User: What is the target, and where is the site?

Expert: It is a deazaflavin-dependent nitroreductase. The site spans its N-terminal helix, strand residues, nearby loops and a later helix.

User: Here is the target: MSDFNKDIIEEFRTNNGTVSAMGFGRALVLVHSVGAKSGEPRINPLVALRDEDGWLIPASAGGSPKNPAWYYNLVAQPAIEIEYADDEGGISTAKVSARELTGAERDAAWKRFEERSEGFAKYQETAGDRVIPVFRLDPR

And the starting nanobody: QLQLVESGGGLVQAGGSLRLSCTASGSNLSEGWFRQGPGKEREFVAVIDGDNGSTYYVDSVKGRFTISRDNAKNTLYLQMNSLKSEDTAVYYCAAFDYFDVGAPYWGKGTRVTVSS

Structure prediction before any mutation:
Amino acid sequence: MSDFNKDIIEEFRTNNGTVSAMGFGRALVLVHSVGAKSGEPRINPLVALRDEDGWLIPASAGGSPKNPAWYYNLVAQPAIEIEYADDEGGISTAKVSARELTGAERDAAWKRFEERSEGFAKYQETAGDRVIPVFRLDPR
Amino acid sequence: QLQLVESGGGLVQAGGSLRLSCTASGSNLSEGWFRQGPGKEREFVAVIDGDNGSTYYVDSVKGRFTISRDNAKNTLYLQMNSLKSEDTAVYYCAAFDYFDVGAPYWGKGTRVTVSS
């Protein structure tokens, strides 16, 4: 798999959670999950929206009609840890529970993602019948 | 449904230039180029942000390669100048979800051979 993913994780960890590539700044979280089939640890660098004491992440997969693999990991084992860029200029970790949002709560979160990325609104069209899931990472 | 089709590969002498193209349908994603040399893992080359057009390059190609996009044609380009033998590889077009950059969608690849 992509050296880009590895480069992003390395910059995150060596630059106090700040990633200049693609203008991510301090918006990334490193999601640590367990492979649903393999049981092996996985790390995904994801852009998250801060939501009070938690975070929002979308399983958009670029508008693919299929969910990303990490979606299934979080459904199978929602008690996870994340690394995030903290408000003190460093990196912190958090134990969180991944909760898939439904109904009005999901729709409100989706609008926030649309506001953050102009191209995001089209993902639901290309995803077809797949309603793109949104997780809230609730502190635990 | 996202489809990525690369073209423009070929044989070129060291010091020469080549322009790769990639047509992408049905997406407004950030897009990039990767390459896989003989016996090597696929490595990142360049990416362009789908929203603001910002670019990022691996150090080994900075100043020689330029990534660009023609939105009217849904076409991504990689202009490769001052080619070196170590640039020999299969070049893959990739598309990224901004929120999940670690899971790109791949094209089938186009071969570039740089002879000395």

How should I read the trials?

Expert: All structures and outcomes are predictions, untested by experiment. Each trial makes substitutions in the baseline, the best binder so far. Numbering runs sequentially along each chain, without an antibody scheme.

User: The first trial pairs Asp100Arg with Val101Ile. Asp100 touches target Leu46 and hydrogen-bonds to Trp70; Val101 touches target Ile8, Phe24 and Pro45. What happens?

Expert: The pair is expected to hurt. No reliable pose emerges; charge reversal may be responsible, but neither substitution is isolated.

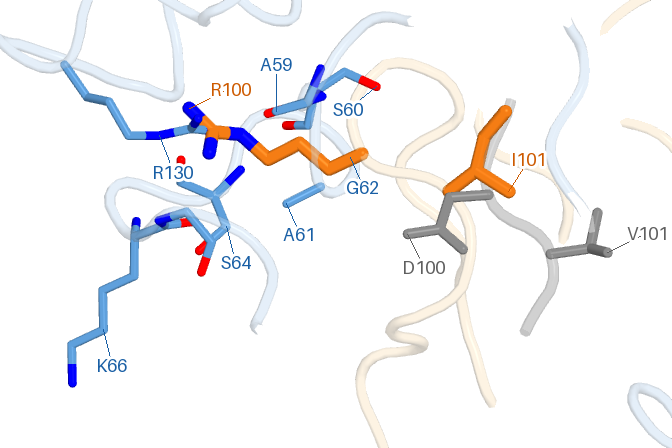
Asp100Arg and Val101Ile overlaid on the baseline pose near target Ser60 and Lys66, with old side chains gray, new ones orange and target residues blue. Dashes in these pictures mark polar contacts in a single prediction; only those that persist from model to model count as bonds in the text.

User: And Phe99Trp? Phe99 sits among target Val47, Pro58, Phe113, Arg116, Ser117 and Phe120.

Expert: This is predicted to bind more tightly and becomes the baseline. Trp99 keeps a backbone hydrogen bond with target Val47 and trades Ser117 for Leu49, probably filling the pocket better. Binder Asp97 gains a hydrogen bond to target Tyr123.

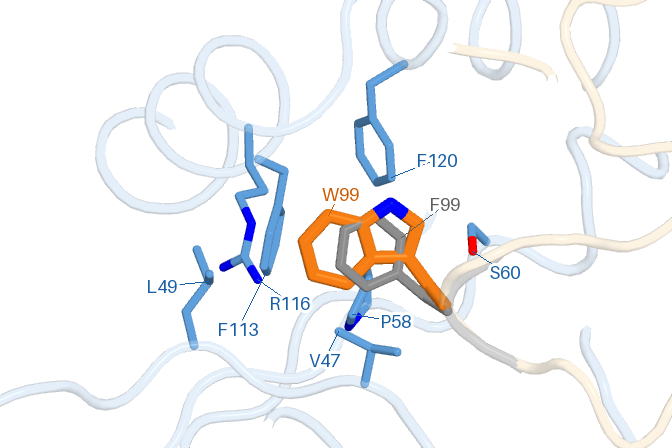
Phe99Trp among target Val47, Leu49, Phe113 and Phe120.

User: What about Trp99Leu, Asp100Met and Val101Phe? The old residues contact that pocket, target Leu46 and Trp70, and target Phe24, respectively.

Expert: The variant scores far below the baseline and cannot be placed confidently. Losing both an aromatic ring and a polar contact may explain it.

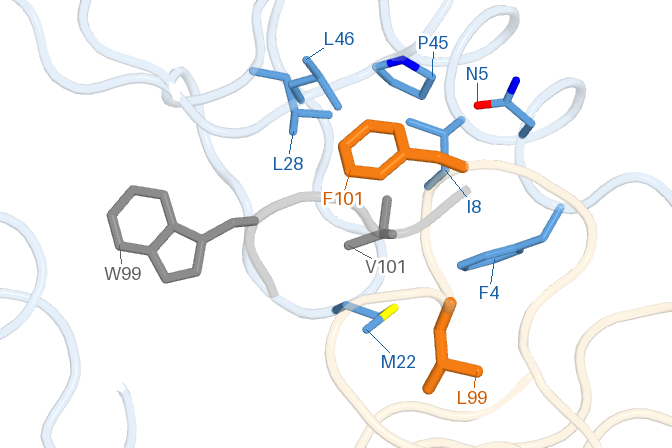
Trp99Leu and Val101Phe overlaid on the baseline pose near target Phe4, Ile8 and Leu46.

User: Next come Ser30Asp, Val101Pro and Pro104Ile. Only Val101 has a steady contact, with target Phe24.

Expert: Together they are expected to help, and all are kept. Pro101 touches target Phe4, Ile8 and Phe24, Ile104 reaches Phe4, and binder Gly102's backbone hydrogen-bonds to target Asn5. Asp30 has no steady partner. Broader hydrophobic coverage plausibly explains the joint gain.

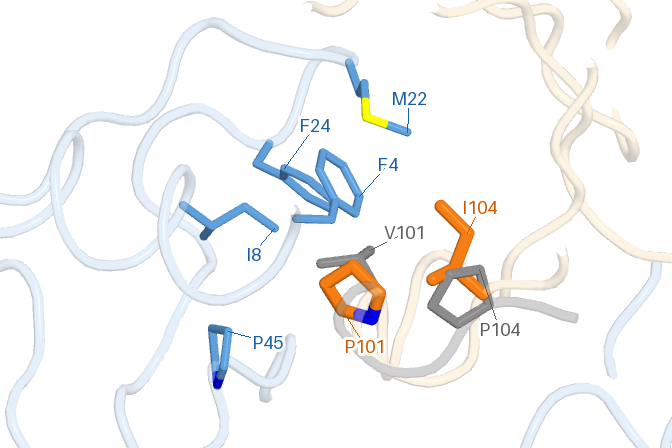
Val101Pro and Pro104Ile beside target Phe4, Ile8 and Phe24.

User: How about Asp97Phe with Trp99Phe? Trp99 occupies the pocket, while Asp97 hydrogen-bonds to target Ser60, Tyr123 and the backbone of Ala61 and Gly62.

Expert: This is expected to be a much weaker binder, with an uncertain pose. Phe99 is tolerated in the starting design, so suspicion falls on losing Asp97's hydrogen bonds, though that is not isolated.

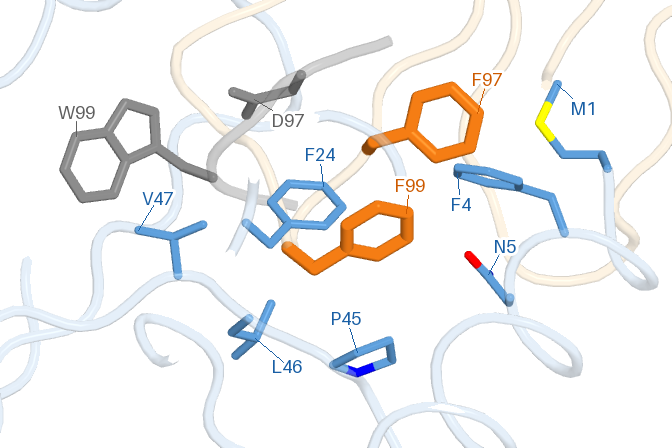
Asp97Phe and Trp99Phe with target Phe4, Phe24 and Val47.

User: And Asn28Gly with Pro101Asp? Asn28 touches target Lys122; Pro101 lies against target Phe4, Ile8 and Phe24.

Expert: They are predicted to bind far more weakly, without a dependable pose. A charge on that hydrophobic patch is probably costly, although the glycine may contribute.

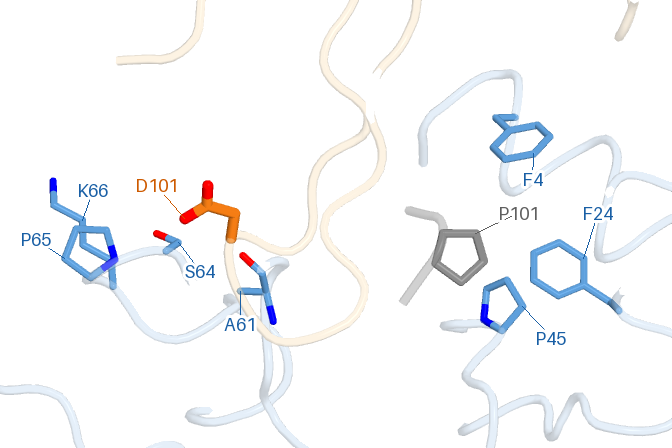
Pro101Asp overlaid on the baseline pose near target Phe4 and Phe24.

User: What does Asp100Leu do alone, given the aspartate's contacts with target Leu46 and Trp70?

Expert: It is expected to hurt badly, and the binder's placement becomes unclear. Leucine's side chain cannot hydrogen-bond to Trp70, suggesting this position needs a polar acceptor.

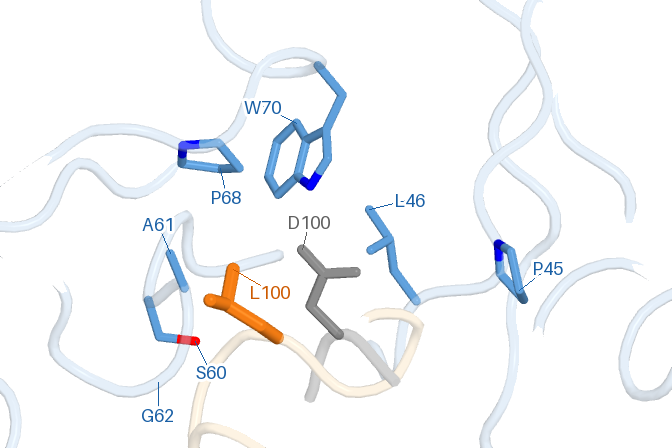
Asp100Leu overlaid on the baseline pose near target Leu46 and Trp70.

User: What of Asn28Asp with Trp99Gln, changing the residues against target Lys122 and in the pocket?

Expert: The pair scores far below the baseline, with no trustworthy pose. Glutamine probably cannot replace the ring's packing, though the two effects are not separated.

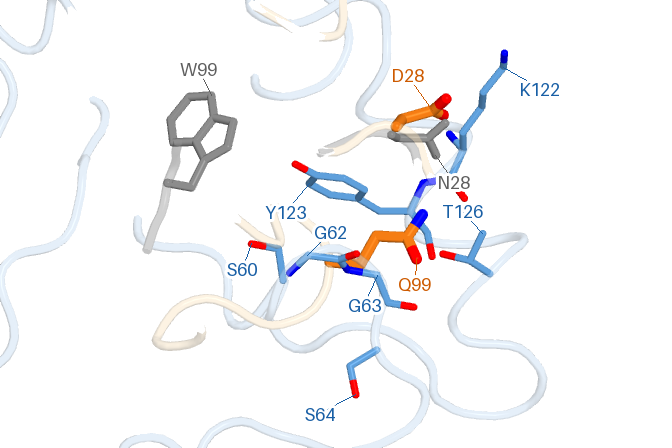
Asn28Asp and Trp99Gln overlaid on the baseline pose near target Ser60, Lys122 and Tyr123.

User: And Trp99Asp alone, in that same pocket?

Expert: It is predicted to bind much more weakly. No convincing pose results; a small, charged side chain presumably suits the largely hydrophobic pocket poorly.

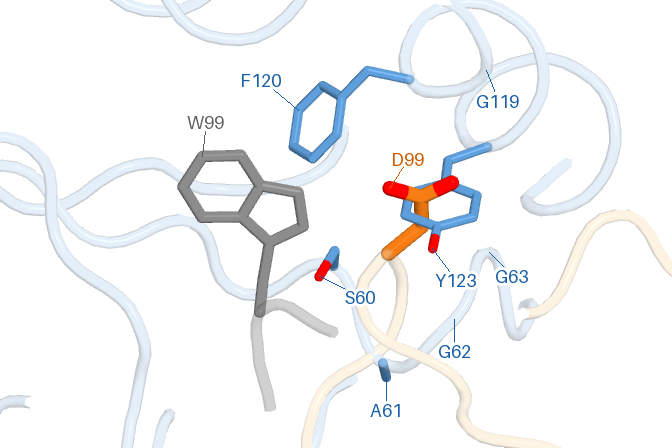
Trp99Asp overlaid on the baseline pose near target Phe120 and Tyr123.

User: How does Asn28Glu fare, where the asparagine touches target Lys122?

Expert: It scores about level, so the baseline stays. Glu28 touches target Gly119 and Lys122. Binder Glu41 gains a salt bridge to target Lys6, perhaps offset by binder Asp51 approaching the target's like-charged Glu118.

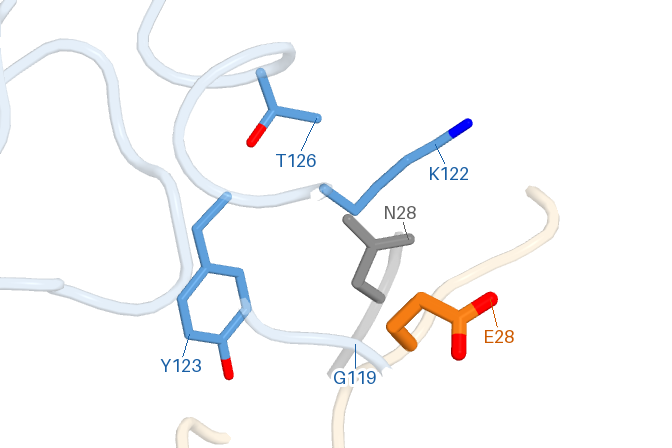
Asn28Glu beside target Gly119 and Lys122.

User: Phe96 rests against target Met22. What about Phe96Ile?

Expert: It is expected to help and is carried forward. Ile96 still touches Met22, while binder Phe44 loses that contact and binder Tyr105 hydrogen-bonds to target Ala61's backbone. The smaller side chain may let the loop settle.

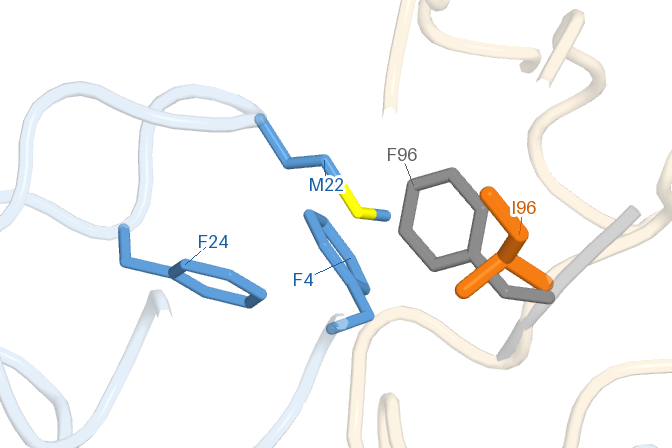
Phe96Ile near target Phe4, Met22 and Phe24.

User: Now Glu31Leu, Gly102Ser and Ala103Thr? Glu31 has no steady contact, Gly102 hydrogen-bonds to target Asn5, and Ala103 touches target Ala61.

Expert: Predicted binding is essentially unchanged, and none is kept. Leu31 finds no partner, Ser102 grazes target Asn5 and Asn44, and Thr103 still meets Ala61, apparently adding little.

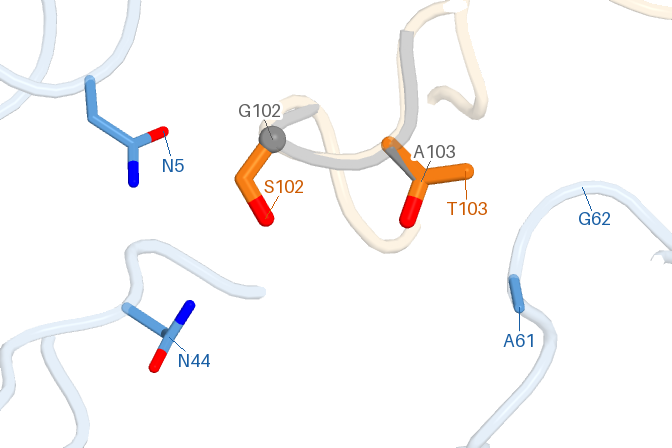
Gly102Ser and Ala103Thr near target Asn5, Asn44 and Ala61.

User: What about Asp49Leu and Gly50Trp? Neither old residue consistently touches the target.

Expert: This is expected to be a stronger binder and becomes the baseline. Binder Leu49 meets target Met22, and Trp50 lies against target Gly119. The added packing probably helps, through either substitution or both.

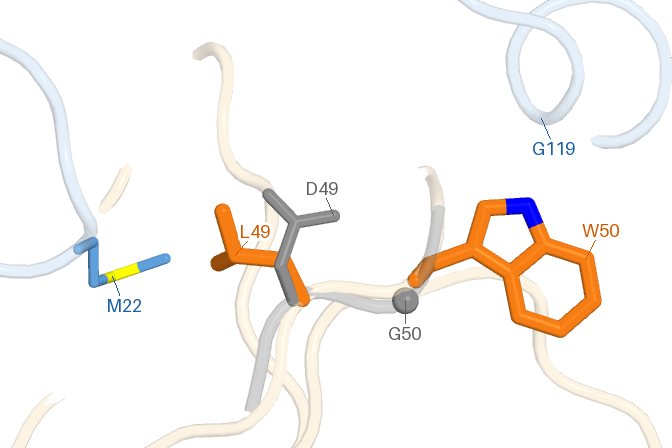
Asp49Leu and Gly50Trp with target Met22 and Gly119.

User: Leu29 contacts target Gly62 and Tyr123. What does Leu29Phe do?

Expert: It scores below the baseline. Phe29 keeps Gly62 but loses Tyr123, suggesting the rigid ring fits less well than leucine.

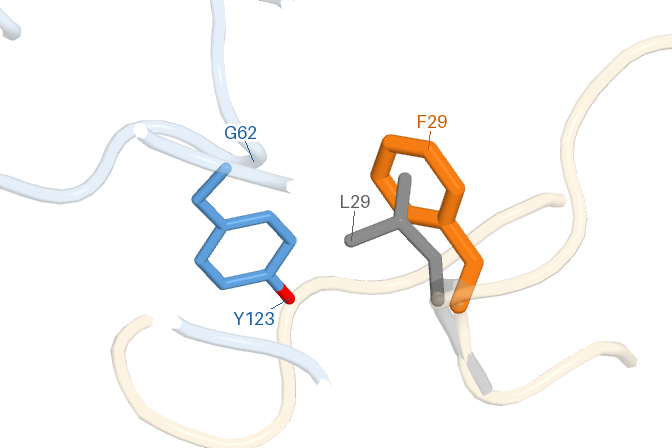
Leu29Phe beside target Gly62 and Tyr123.

User: And Tyr98Asn? The tyrosine covers target Met22, Phe24 and Val47.

Expert: It scores about the same and is not adopted. Asn98 only brushes those residues and target Tyr123. Binder Trp99 and Pro101 gain contacts with target Ser117 and Pro45, respectively, which may compensate.

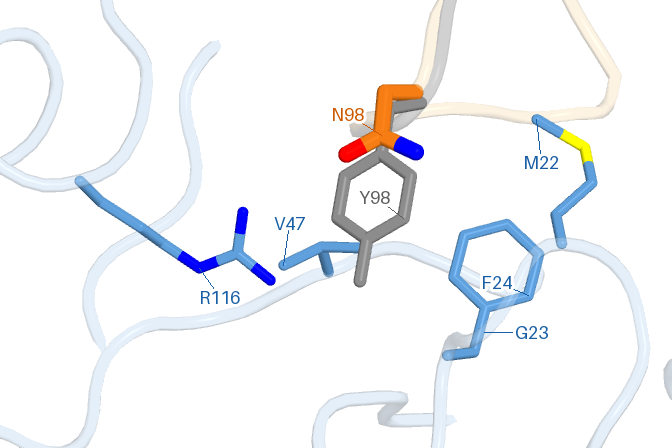
Tyr98Asn near target Met22, Phe24 and Val47.

User: Tyr56 lies against target Met22 and Gly23. How about Tyr56Val?

Expert: The variant is predicted to bind more weakly. Val56 keeps both contacts, but binder Tyr98 loses Met22, so the larger ring may support neighbouring packing.

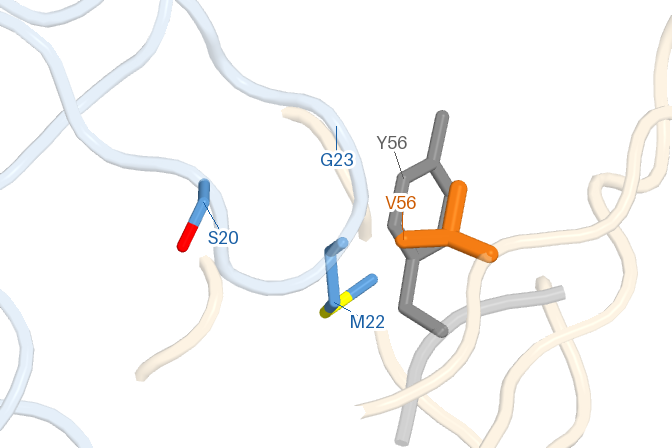
Tyr56Val beside target Ser20, Met22 and Gly23.

User: What about Asp100Ser with Gly102Ser? Asp100 contacts target Leu46 and Trp70, and Gly102 hydrogen-bonds to target Asn5.

Expert: The pair is expected to hurt. Ser100 keeps the Trp70 hydrogen bond but loses Leu46; Ser102 touches Asn5 and hydrogen-bonds to target Asn44. Serine may replace aspartate only partly, though neither substitution is isolated.

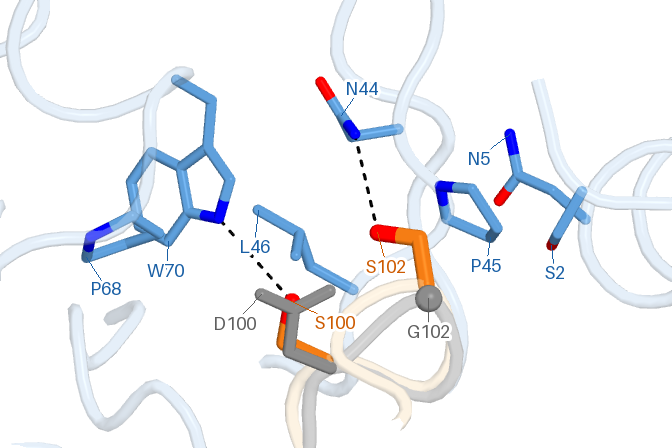
Asp100Ser and Gly102Ser near target Asn5, Asn44, Leu46 and Trp70.

User: Which design is best overall?

Expert: The one carrying Ser30Asp, Asp49Leu, Gly50Trp, Phe96Ile, Phe99Trp, Val101Pro and Pro104Ile. It scores far above the start, with a confidently predicted interface.

Its sequence is: QLQLVESGGGLVQAGGSLRLSCTASGSNLDEGWFRQGPGKEREFVAVILWDNGSTYYVDSVKGRFTISRDNAKNTLYLQMNSLKSEDTAVYYCAAIDYWDPGAIYWGKGTRVTVSS

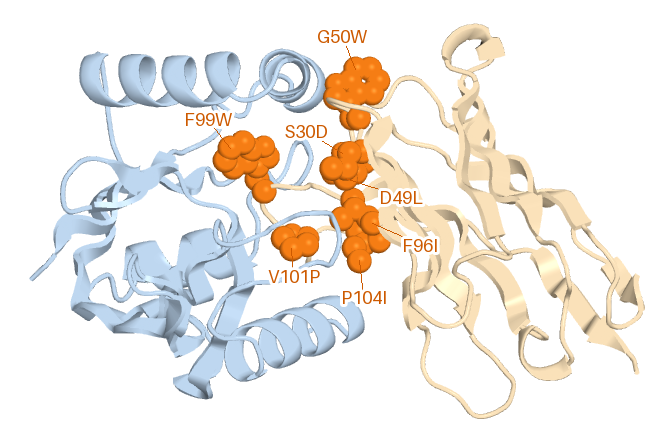
The final complex, with the target pale blue, the binder pale orange and side chains differing from the start as orange spheres.

User: What does this target want from a binder?

Expert: The predictions favor a large aromatic at binder position 99, preferably tryptophan, in the pocket around target Val47, Phe113 and Phe120. They favor aspartates on either side: Asp97 hydrogen-bonding to the target's Ser60 loop and Tyr123, and Asp100 to target Trp70.

Around that core, they favor hydrophobic packing: Pro101 and Ile104 on target Phe4; Leu49, Tyr56 and Ile96 on target Met22; Trp50 on target Gly119; and Leu29 on target Tyr123. Support for positions 49, 50, 101 and 104 comes from combined substitutions. Binder positions 28 and 98 appear more tolerant.

The predictions argue against small or polar residues at 99, hydrophobic replacements for either aspartate, phenylalanine at 29, valine at 56 and, probably, a charge at 101.